# Side-chain swaps in a nanobody modelled against the toxin RelE

The target was the addiction module toxin RelE from Betaproteobacteria, possibly a single domain of the full protein. The binding site was largely helical, with some strand and loop residues, and mixed aliphatic with charged side chains.

Target sequence: MTGRRLRIKRRAELDIETVEHYYLGKAGKAVADGAVDAILARVRKLAALEVDYRPGIREGTREYVMDRYPYVLVYRDRAGTVELLRVLHQRAEYFNRRKR

Starting nanobody (VHH) sequence: QLQLVESGGGLVQPGGSLRLSCEASGFPIEYYSMYWYRQAPGKQRELVAFIESDGSTNYADSVKGRFTISRDNAKNTVYLQMNSLRPEDTAIYYCAKDSYSGGIISDYWGKGTPVTVSS

Modelled complex:
């Protein structure tokens, strides 16, 4: 199945907004637009094309590491729908493997 | 105000070639990923190819090696060169981009250009 439904969860939308605001403040609108577009392009790829991924640190999740930006897309495949859960900096505490 | 206009579709024999164009207005394509989708009668719309702002290209497995996406930023136009066409490539081809405004993610589509590959 090459075309799955895509759902972007609210927390991931907020994560994308955080990325936008970061680049807007750092380098202006054109750079911010480019960063968001790169994230959305990867999200489209996850839903529509076959991609390599790694098993997520949290049970039932998958992770896609972006090449040109320091972000990881955390998602899951649920009944033929790709759900984008988070868009997090690669050094985010979320990826800390010391859990209880 | 944003507009995507596809052209170049038509009737072609199997093994033939077509070049589709998508002329964009209202935004500069160089900062955005630009997509080609297709929809055959009675089927779901499927992603064919896309080109990212840095020039990276991505293809569905069904078209790899036969289709080439490219763009000309000066003409604000995206192209899809389709070679070795097959009857299963028959579809309406759509140009698209993502839209992000006020925290809302959506997409924008052209009207499409029909391609028929007849045996």
């Amino acid at each position: 199945m090459t075309g799955r439904r895509l759902r972007i969860k609210r927390r991931a939308e907020l994560d994308i907004e955080t990325v936008e605001h970061y680049y807007l403040g750092k380098a202006g609108k054109a750079v911010a637009d480019g960063a968001v577009d790169a994230i959305l392009a990867r999200v489209r790829k996850l839903a529509a094309l076959e991609v390599d991924y790694r098993p997520g640190i949290r049970e039932g999740t998958r992770e896609y590491v972006m090449d040109r930006y320091p972000y990881v897309l955390v998602y899951r495949d649920r009944a033929g729908t790709v759900e984008l859960l988070r868009v997090l900096h690669q050094r985010a505490e979320y990826f800390n493997r010391r859990k209880r | 105000q944003l507009q995507l206009v596809e052209s170049g579709g038509g009737l072609v024999q199997p093994g033939g070639s077509l070049r589709l164009s998508c002329e964009a207005s209202g935004f500069p394509i160089e900062y955005y990923s630009m997509y080609w989708y297709r929809q055959a009668p009675g089927k779901q719309r499927e992603l064919v190819a896309f080109i990212e702002s840095d020039g990276s290209t991505n293809y569905a497995d069904s078209v790899k090696g036969r289709f080439t996406i490219s763009r000309d930023n000066a003409k604000n136009t995206v192209y899809l060169q389709m070679n070795s066409l097959r009857p299963e490539d028959t579809a309406i081809y759509y140009c698209a981009k993502d839209s992000y405004s006020g925290g809302i993610i959506s997409d924008y589509w052209g009207k499409g250009t029909p391609v028929t590959v007849s045996s």

All structures and binding effects described here were computed, and none was measured. Residues were numbered sequentially along each chain, without an antibody numbering scheme. A script chose the swaps and applied them to the baseline, the best binder found up to that point.

## 1. Serine 101 to arginine

Swapping serine 101 to arginine in the binder's CDR3 made the modelled interaction weaker, and the starting design remained the baseline. Neither side chain made lasting contact with the target, so the contacts did not explain the loss.

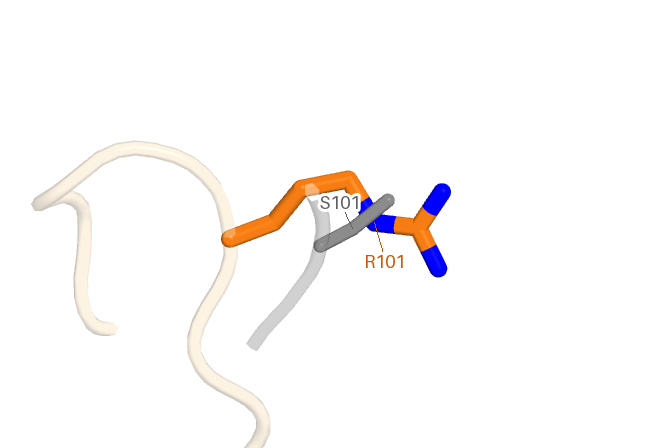
Serine 101 to arginine, with the old side chain in gray and the new in orange; target residues, blue elsewhere, were too distant to be drawn. Each close-up shows one of several predicted models, with close polar atoms joined by dashes; only those that persist from model to model count as bonds in the text.

## 2. Asparagine 58 to serine, aspartate 98 to leucine, isoleucine 105 to valine

This variant combined asparagine 58 to serine in CDR2 with aspartate 98 to leucine and isoleucine 105 to valine in CDR3, and came out ahead in the prediction. Ser58 preserved a hydrogen bond to the target's Lys45. Leu98 gave up a salt bridge to target Arg44 but lay against that residue, Leu40 and Ala41. Val105 stayed on target Ile8 while exchanging Leu40 for Leu6.

Elsewhere, binder Tyr31 reached target Ala30, binder Tyr37 hydrogen-bonded to Arg44, and binder Asp61 no longer sat near the like-charged target Glu50. Better nonpolar packing may have helped, although no swap was isolated. All three were carried forward.

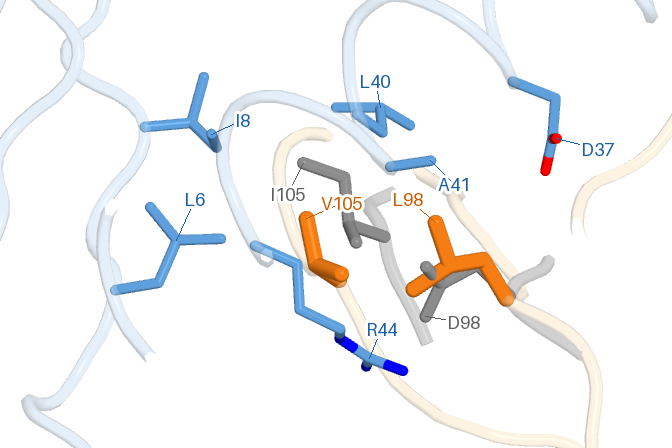
Isoleucine 105 to valine and aspartate 98 to leucine near target Leu6, Ile8, Leu40, Ala41 and Arg44, with the old binder superimposed on the new pose.

## 3. Aspartate 54 to glycine, leucine 98 to phenylalanine, valine 105 to threonine

With aspartate 54 to glycine in CDR2, leucine 98 to phenylalanine and valine 105 to threonine, the binder was predicted to bind far more weakly. Gly54 lost the salt bridge to target Arg68, Phe98 retained only target Arg44, and the more polar Thr105 left target Leu6 and Ile8. Any of these losses could have contributed, and the baseline stood.

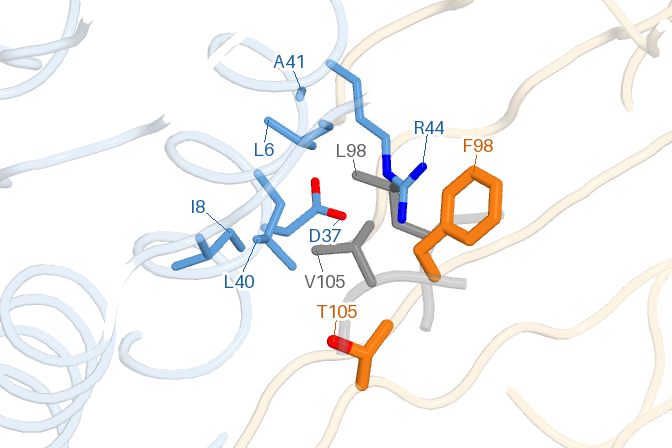
Leucine 98 to phenylalanine and valine 105 to threonine, with target Leu6, Ile8, Leu40, Ala41 and Arg44.

## 4. Tyrosine 31 to phenylalanine, valine 105 to phenylalanine

Tyrosine 31 to phenylalanine in CDR1, paired with valine 105 to phenylalanine, came out far behind in the prediction and was discarded. Tyr31 had rested on target Ala30 and Val31, whereas Phe31 only grazed Gly34. Phe105 kept target Ile8 but lost Leu6, the binder shifted, and its Leu98 left target Leu40. The ring at 105 may have been too bulky, though the missing hydroxyl at 31 could also have mattered.

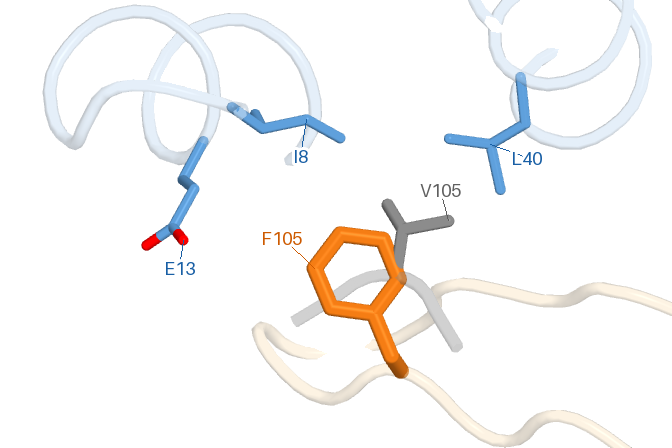
Valine 105 to phenylalanine near target Ile8, Glu13 and Leu40, with the old binder overlaid on the new pose.

## 5. Serine 33 to threonine

Changing serine 33 to threonine in CDR1 made the modelled interaction stronger. The backbone hydrogen bond to target Asp37 persisted, and Thr33 also packed against target Ala41. Its extra methyl group probably supplied a small nonpolar surface suited to the alanine. The swap entered the baseline.

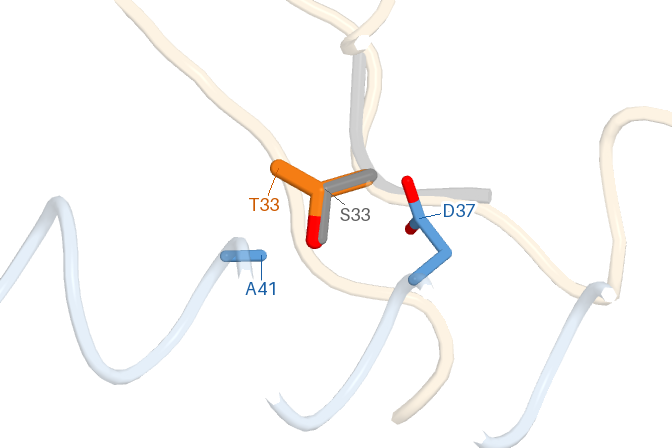
Serine 33 to threonine beside target Asp37 and Ala41.

## 6. Glycine 103 to phenylalanine

The CDR3 swap of glycine 103 to phenylalanine fell far behind in the prediction and was dropped. Gly103 had only brushed target Ile8 and Glu13, and the variant could not be placed reliably on the target. The loop may have needed glycine's small size or backbone flexibility.

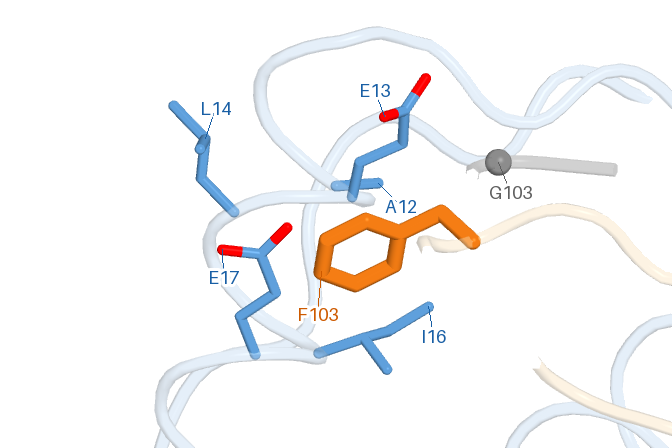
Glycine 103 to phenylalanine, superimposed on the earlier design's pose, near target Ala12, Glu13, Leu14, Ile16 and Glu17.

## 7. Serine 58 to methionine, leucine 98 to tyrosine

For serine 58 to methionine with leucine 98 to tyrosine, predicted binding was much weaker, leaving the baseline unchanged. Ser58 had been at the margin of target Lys45, and Met58 reached Leu49. Tyr98 kept target Arg44 but lost Leu40 and Ala41, while the pose shifted and binder Glu52 lost a salt bridge to target Lys45. The resemblance to Phe98 suggested that aromatic rings fitted poorly here, although neither was tested alone.

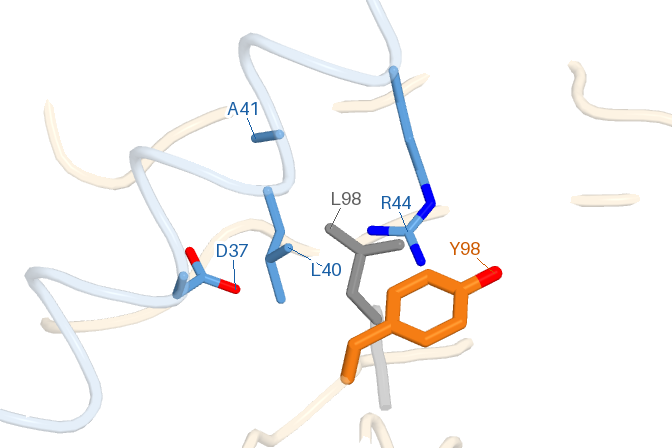
Leucine 98 to tyrosine, with target Asp37, Leu40, Ala41 and Arg44.

## 8. Tyrosine 32 to asparagine, serine 106 to glutamate

Tyrosine 32 to asparagine in CDR1 and serine 106 to glutamate in CDR3 together weakened the modelled interaction, and neither was kept. Position 32 still lay against target Asp37, and position 106 still only skimmed target Arg44. Contacts were even gained elsewhere, including binder Val105 on target Leu40, so the contacts left the decline unexplained.

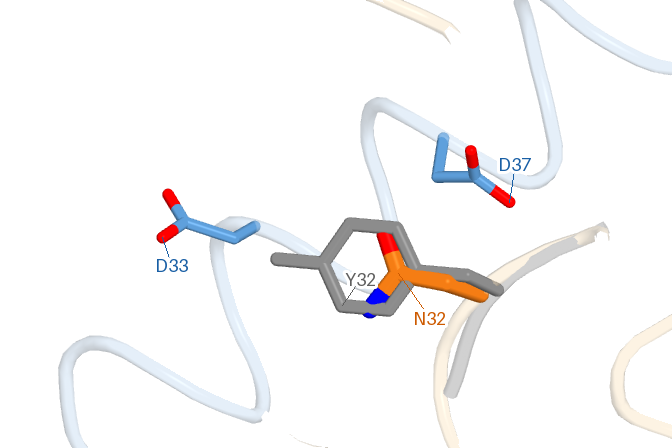
Tyrosine 32 to asparagine beside target Asp33 and Asp37.

## 9. Leucine 98 to glutamate, aspartate 107 to glutamine

A variant carrying leucine 98 to glutamate and aspartate 107 to glutamine, both in CDR3, was predicted to bind much more weakly and was set aside. The salt bridge to target Arg44 effectively moved from position 107 to 98, while leucine's packing on target Leu40, Ala41 and Arg44 disappeared. Charge pairing at 98 seemed a poor substitute for that nonpolar contact.

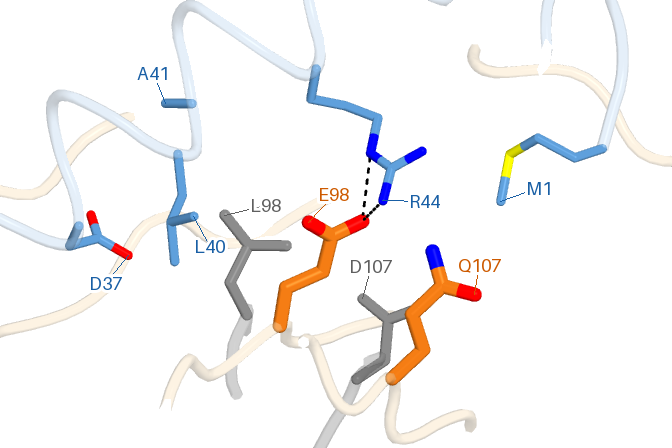
Leucine 98 to glutamate and aspartate 107 to glutamine, with target Leu40, Ala41 and Arg44.

## 10. Tyrosine 32 to isoleucine, aspartate 107 to tryptophan

With tyrosine 32 to isoleucine and aspartate 107 to tryptophan, the binder was predicted to bind more tightly and became the baseline. Ile32 maintained contact with target Asp37, and Trp107 replaced the salt bridge to target Arg44 with packing. Binder Tyr100 gained target Ile8, while binder Leu98 lost Ala41 and Arg44, and binder Tyr37 lost its hydrogen bond to Arg44. An indole ring can lie favorably against arginine, which may have outweighed those losses, but the two swaps were not separated.

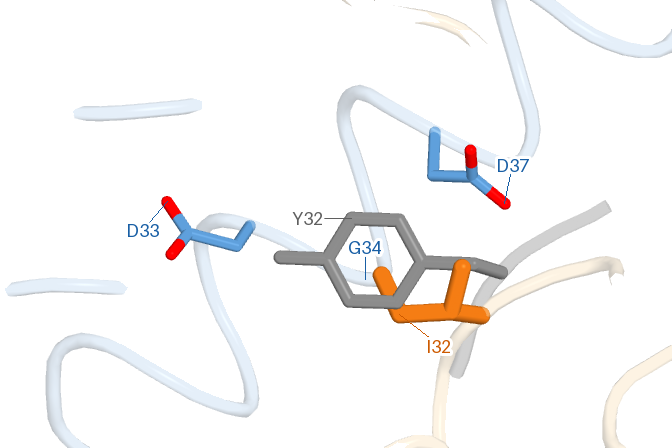
Tyrosine 32 to isoleucine near target Asp33, Gly34 and Asp37.

## 11. Glycine 102 to lysine

Swapping glycine 102 to lysine in CDR3 left predicted binding about the same, and the baseline was retained. Both residues made only glancing contact with target Glu13, and no salt bridge formed despite lysine's complementary charge.

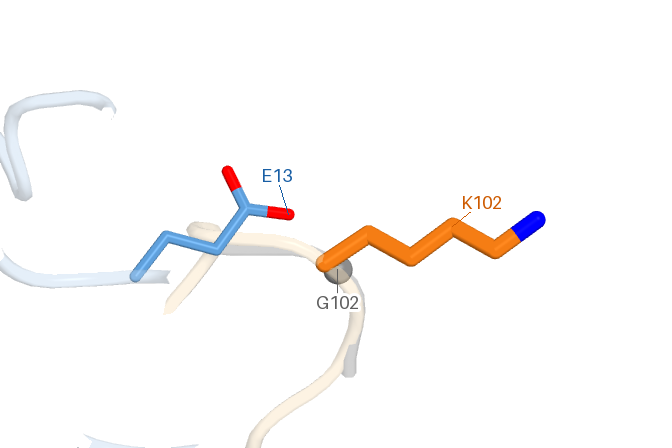
Glycine 102 to lysine near target Glu13.

## 12. Aspartate 54 to glutamine, glycine 102 to arginine

Aspartate 54 to glutamine with glycine 102 to arginine came out roughly level in the prediction and was not adopted. Gln54 still lay against target Arg68 without the salt bridge, and Arg102 scarcely reached target Glu13. The charge at 54 therefore appeared dispensable, unless the swaps offset each other.

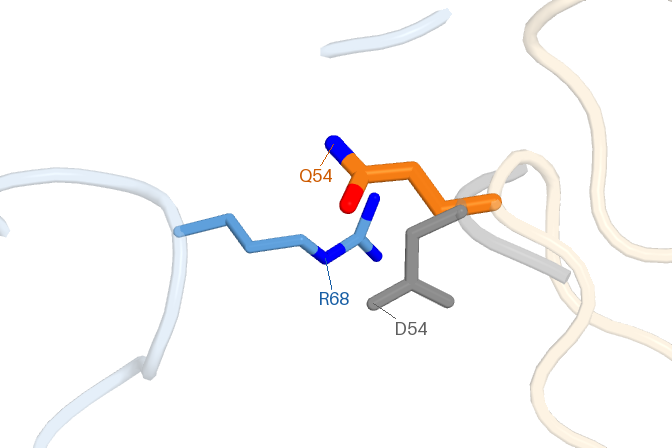
Aspartate 54 to glutamine beside target Arg68.

## 13. Glutamate 52 to tyrosine, aspartate 54 to glutamine

When glutamate 52 to tyrosine accompanied aspartate 54 to glutamine in CDR2, the variant finished far behind in the prediction and was rejected. Glu52 had formed salt bridges with target Arg42 and Lys45, whereas the variant yielded no dependable binding arrangement. Since Gln54 had been tolerated in variant 12, the bulky, uncharged Tyr52 was the likelier cause.

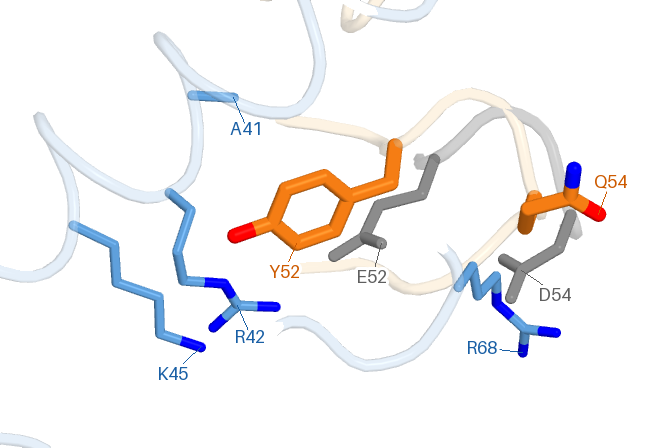
Glutamate 52 to tyrosine and aspartate 54 to glutamine, with target Ala41, Arg42, Lys45 and Arg68.

## 14. Tyrosine 31 to asparagine, glutamate 52 to aspartate, aspartate 54 to alanine

Combining tyrosine 31 to asparagine, glutamate 52 to aspartate and aspartate 54 to alanine made the modelled interaction far weaker, so the baseline held. Asn31 only grazed target Ala30 and Val31, where tyrosine had packed, and Ala54 touched target Arg68 without a salt bridge. Asp52 kept its charge but had no stable partner, perhaps being too short to reach target Arg42 and Lys45. The share of each swap remained unresolved.

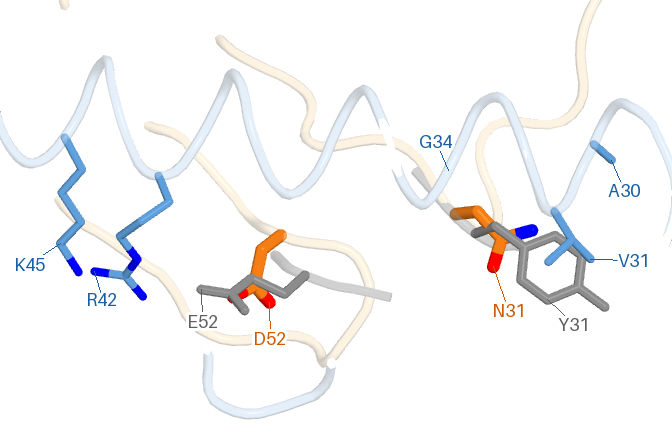
Tyrosine 31 to asparagine and glutamate 52 to aspartate, with target Ala30, Val31, Gly34, Arg42 and Lys45.

## 15. Proline 28 to isoleucine, tryptophan 107 to glutamate

Proline 28 to isoleucine in CDR1, together with tryptophan 107 to glutamate, greatly weakened predicted binding and was not retained. Ile28 made fuller contact with target Ala30, and Glu107 replaced the ring's packing on target Arg44 with a salt bridge. However, binder Tyr35 left Arg44, and binder Glu52 lost its bridges to target Arg42 and Lys45. The local gains apparently failed to cover these wider losses.

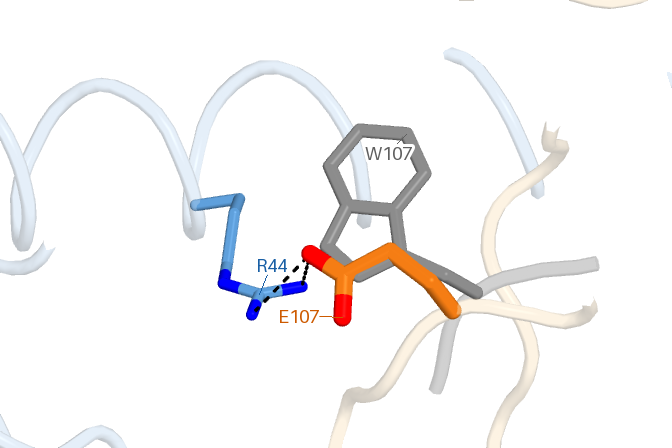
Tryptophan 107 to glutamate beside target Arg44.

## 16. Phenylalanine 50 to leucine, tyrosine 100 to histidine

The variant with phenylalanine 50 to leucine in CDR2 and tyrosine 100 to histidine in CDR3 was predicted to bind far more weakly, and the baseline stayed. Leu50 lost phenylalanine's contact with target Lys45. His100 kept target Leu40 and reached Val36 but left Ile8 and Ile16, while binder Val105 slipped off target Leu6. The smaller side chains probably covered less nonpolar surface, though their effects could not be told apart.

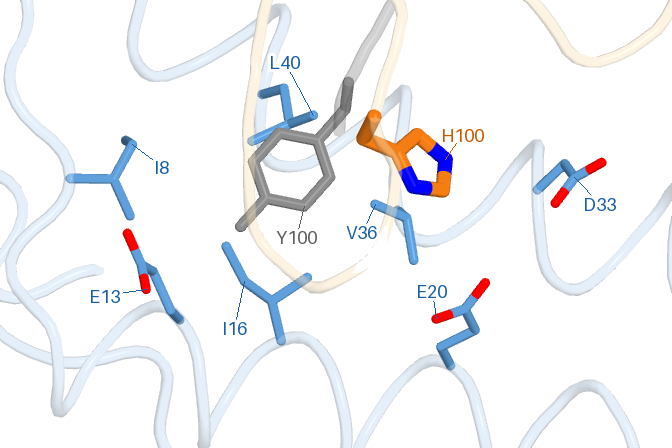
Tyrosine 100 to histidine among target Ile8, Ile16, Val36 and Leu40.

## 17. Proline 28 to threonine, tryptophan 107 to tyrosine

Proline 28 to threonine with tryptophan 107 to tyrosine came out behind in the prediction and was not carried forward. Thr28, like proline, hardly met target Ala30, and Tyr107 only brushed target Arg44. Binder Tyr35 and Tyr100 lost target Arg44 and Ile8, respectively, although binder Thr33 and Leu98 gained Ala41. The smaller ring may have covered the arginine less effectively than tryptophan.

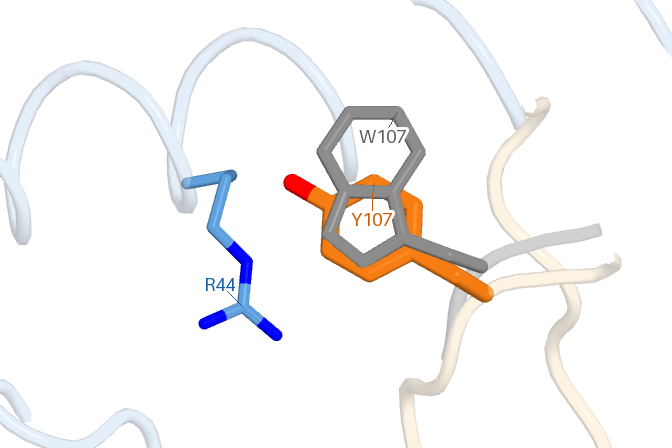
Tryptophan 107 to tyrosine beside target Arg44.

## The resulting design and the preferences of the site

The best design was variant 10, which came out far ahead of the starting nanobody in the prediction and had a confidently modelled interface. It carried Ile32, Thr33, Ser58, Leu98, Val105 and Trp107.

Final sequence: QLQLVESGGGLVQPGGSLRLSCEASGFPIEYITMYWYRQAPGKQRELVAFIESDGSTSYADSVKGRFTISRDNAKNTVYLQMNSLRPEDTAIYYCAKLSYSGGIVSWYWGKGTPVTVSS

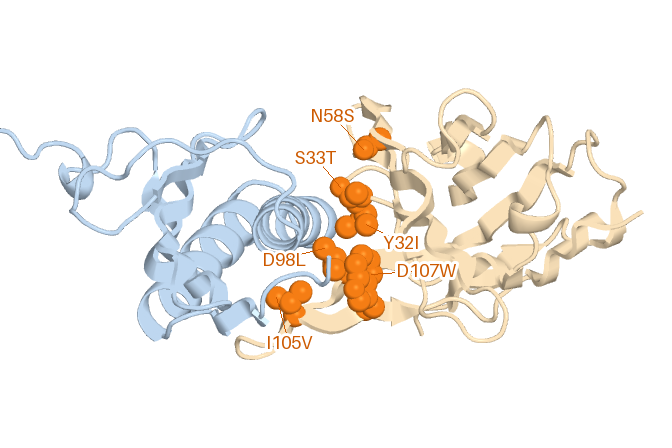
The final complex, with the target in pale blue, the binder in pale orange and the side chains that differed from the start as orange spheres.

The predictions favored a CDR3 that covered the target's nonpolar surface with well-fitted side chains: aliphatic Leu98 on Leu40, compact Val105 on Leu6 and Ile8, and aromatic Tyr100 across Ile8, Ile16 and Leu40. At target Arg44, they favored packing by binder Trp107 and Tyr35 over acidic partners. In CDR1, they favored Tyr31 on target Ala30 and Val31, with Ile32 and Thr33 at target Asp37; threonine was the only improvement demonstrated in isolation.

In CDR2, the preferred models paired the long acidic side chain of Glu52 with target Arg42 and Lys45, and placed Phe50 against Lys45. Binder position 54 appeared to accept aspartate or glutamine against target Arg68, while positive charge at binder position 102 offered no evident benefit.

The predictions disfavored arginine at binder position 101 and phenylalanine at 103. With less certainty, because the swaps came in combination, they also argued against aromatic or acidic residues at 98, polar or aromatic residues at 105, replacing Tyr31 or Glu52, and shrinking the aromatic side chains at 50, 100 and 107.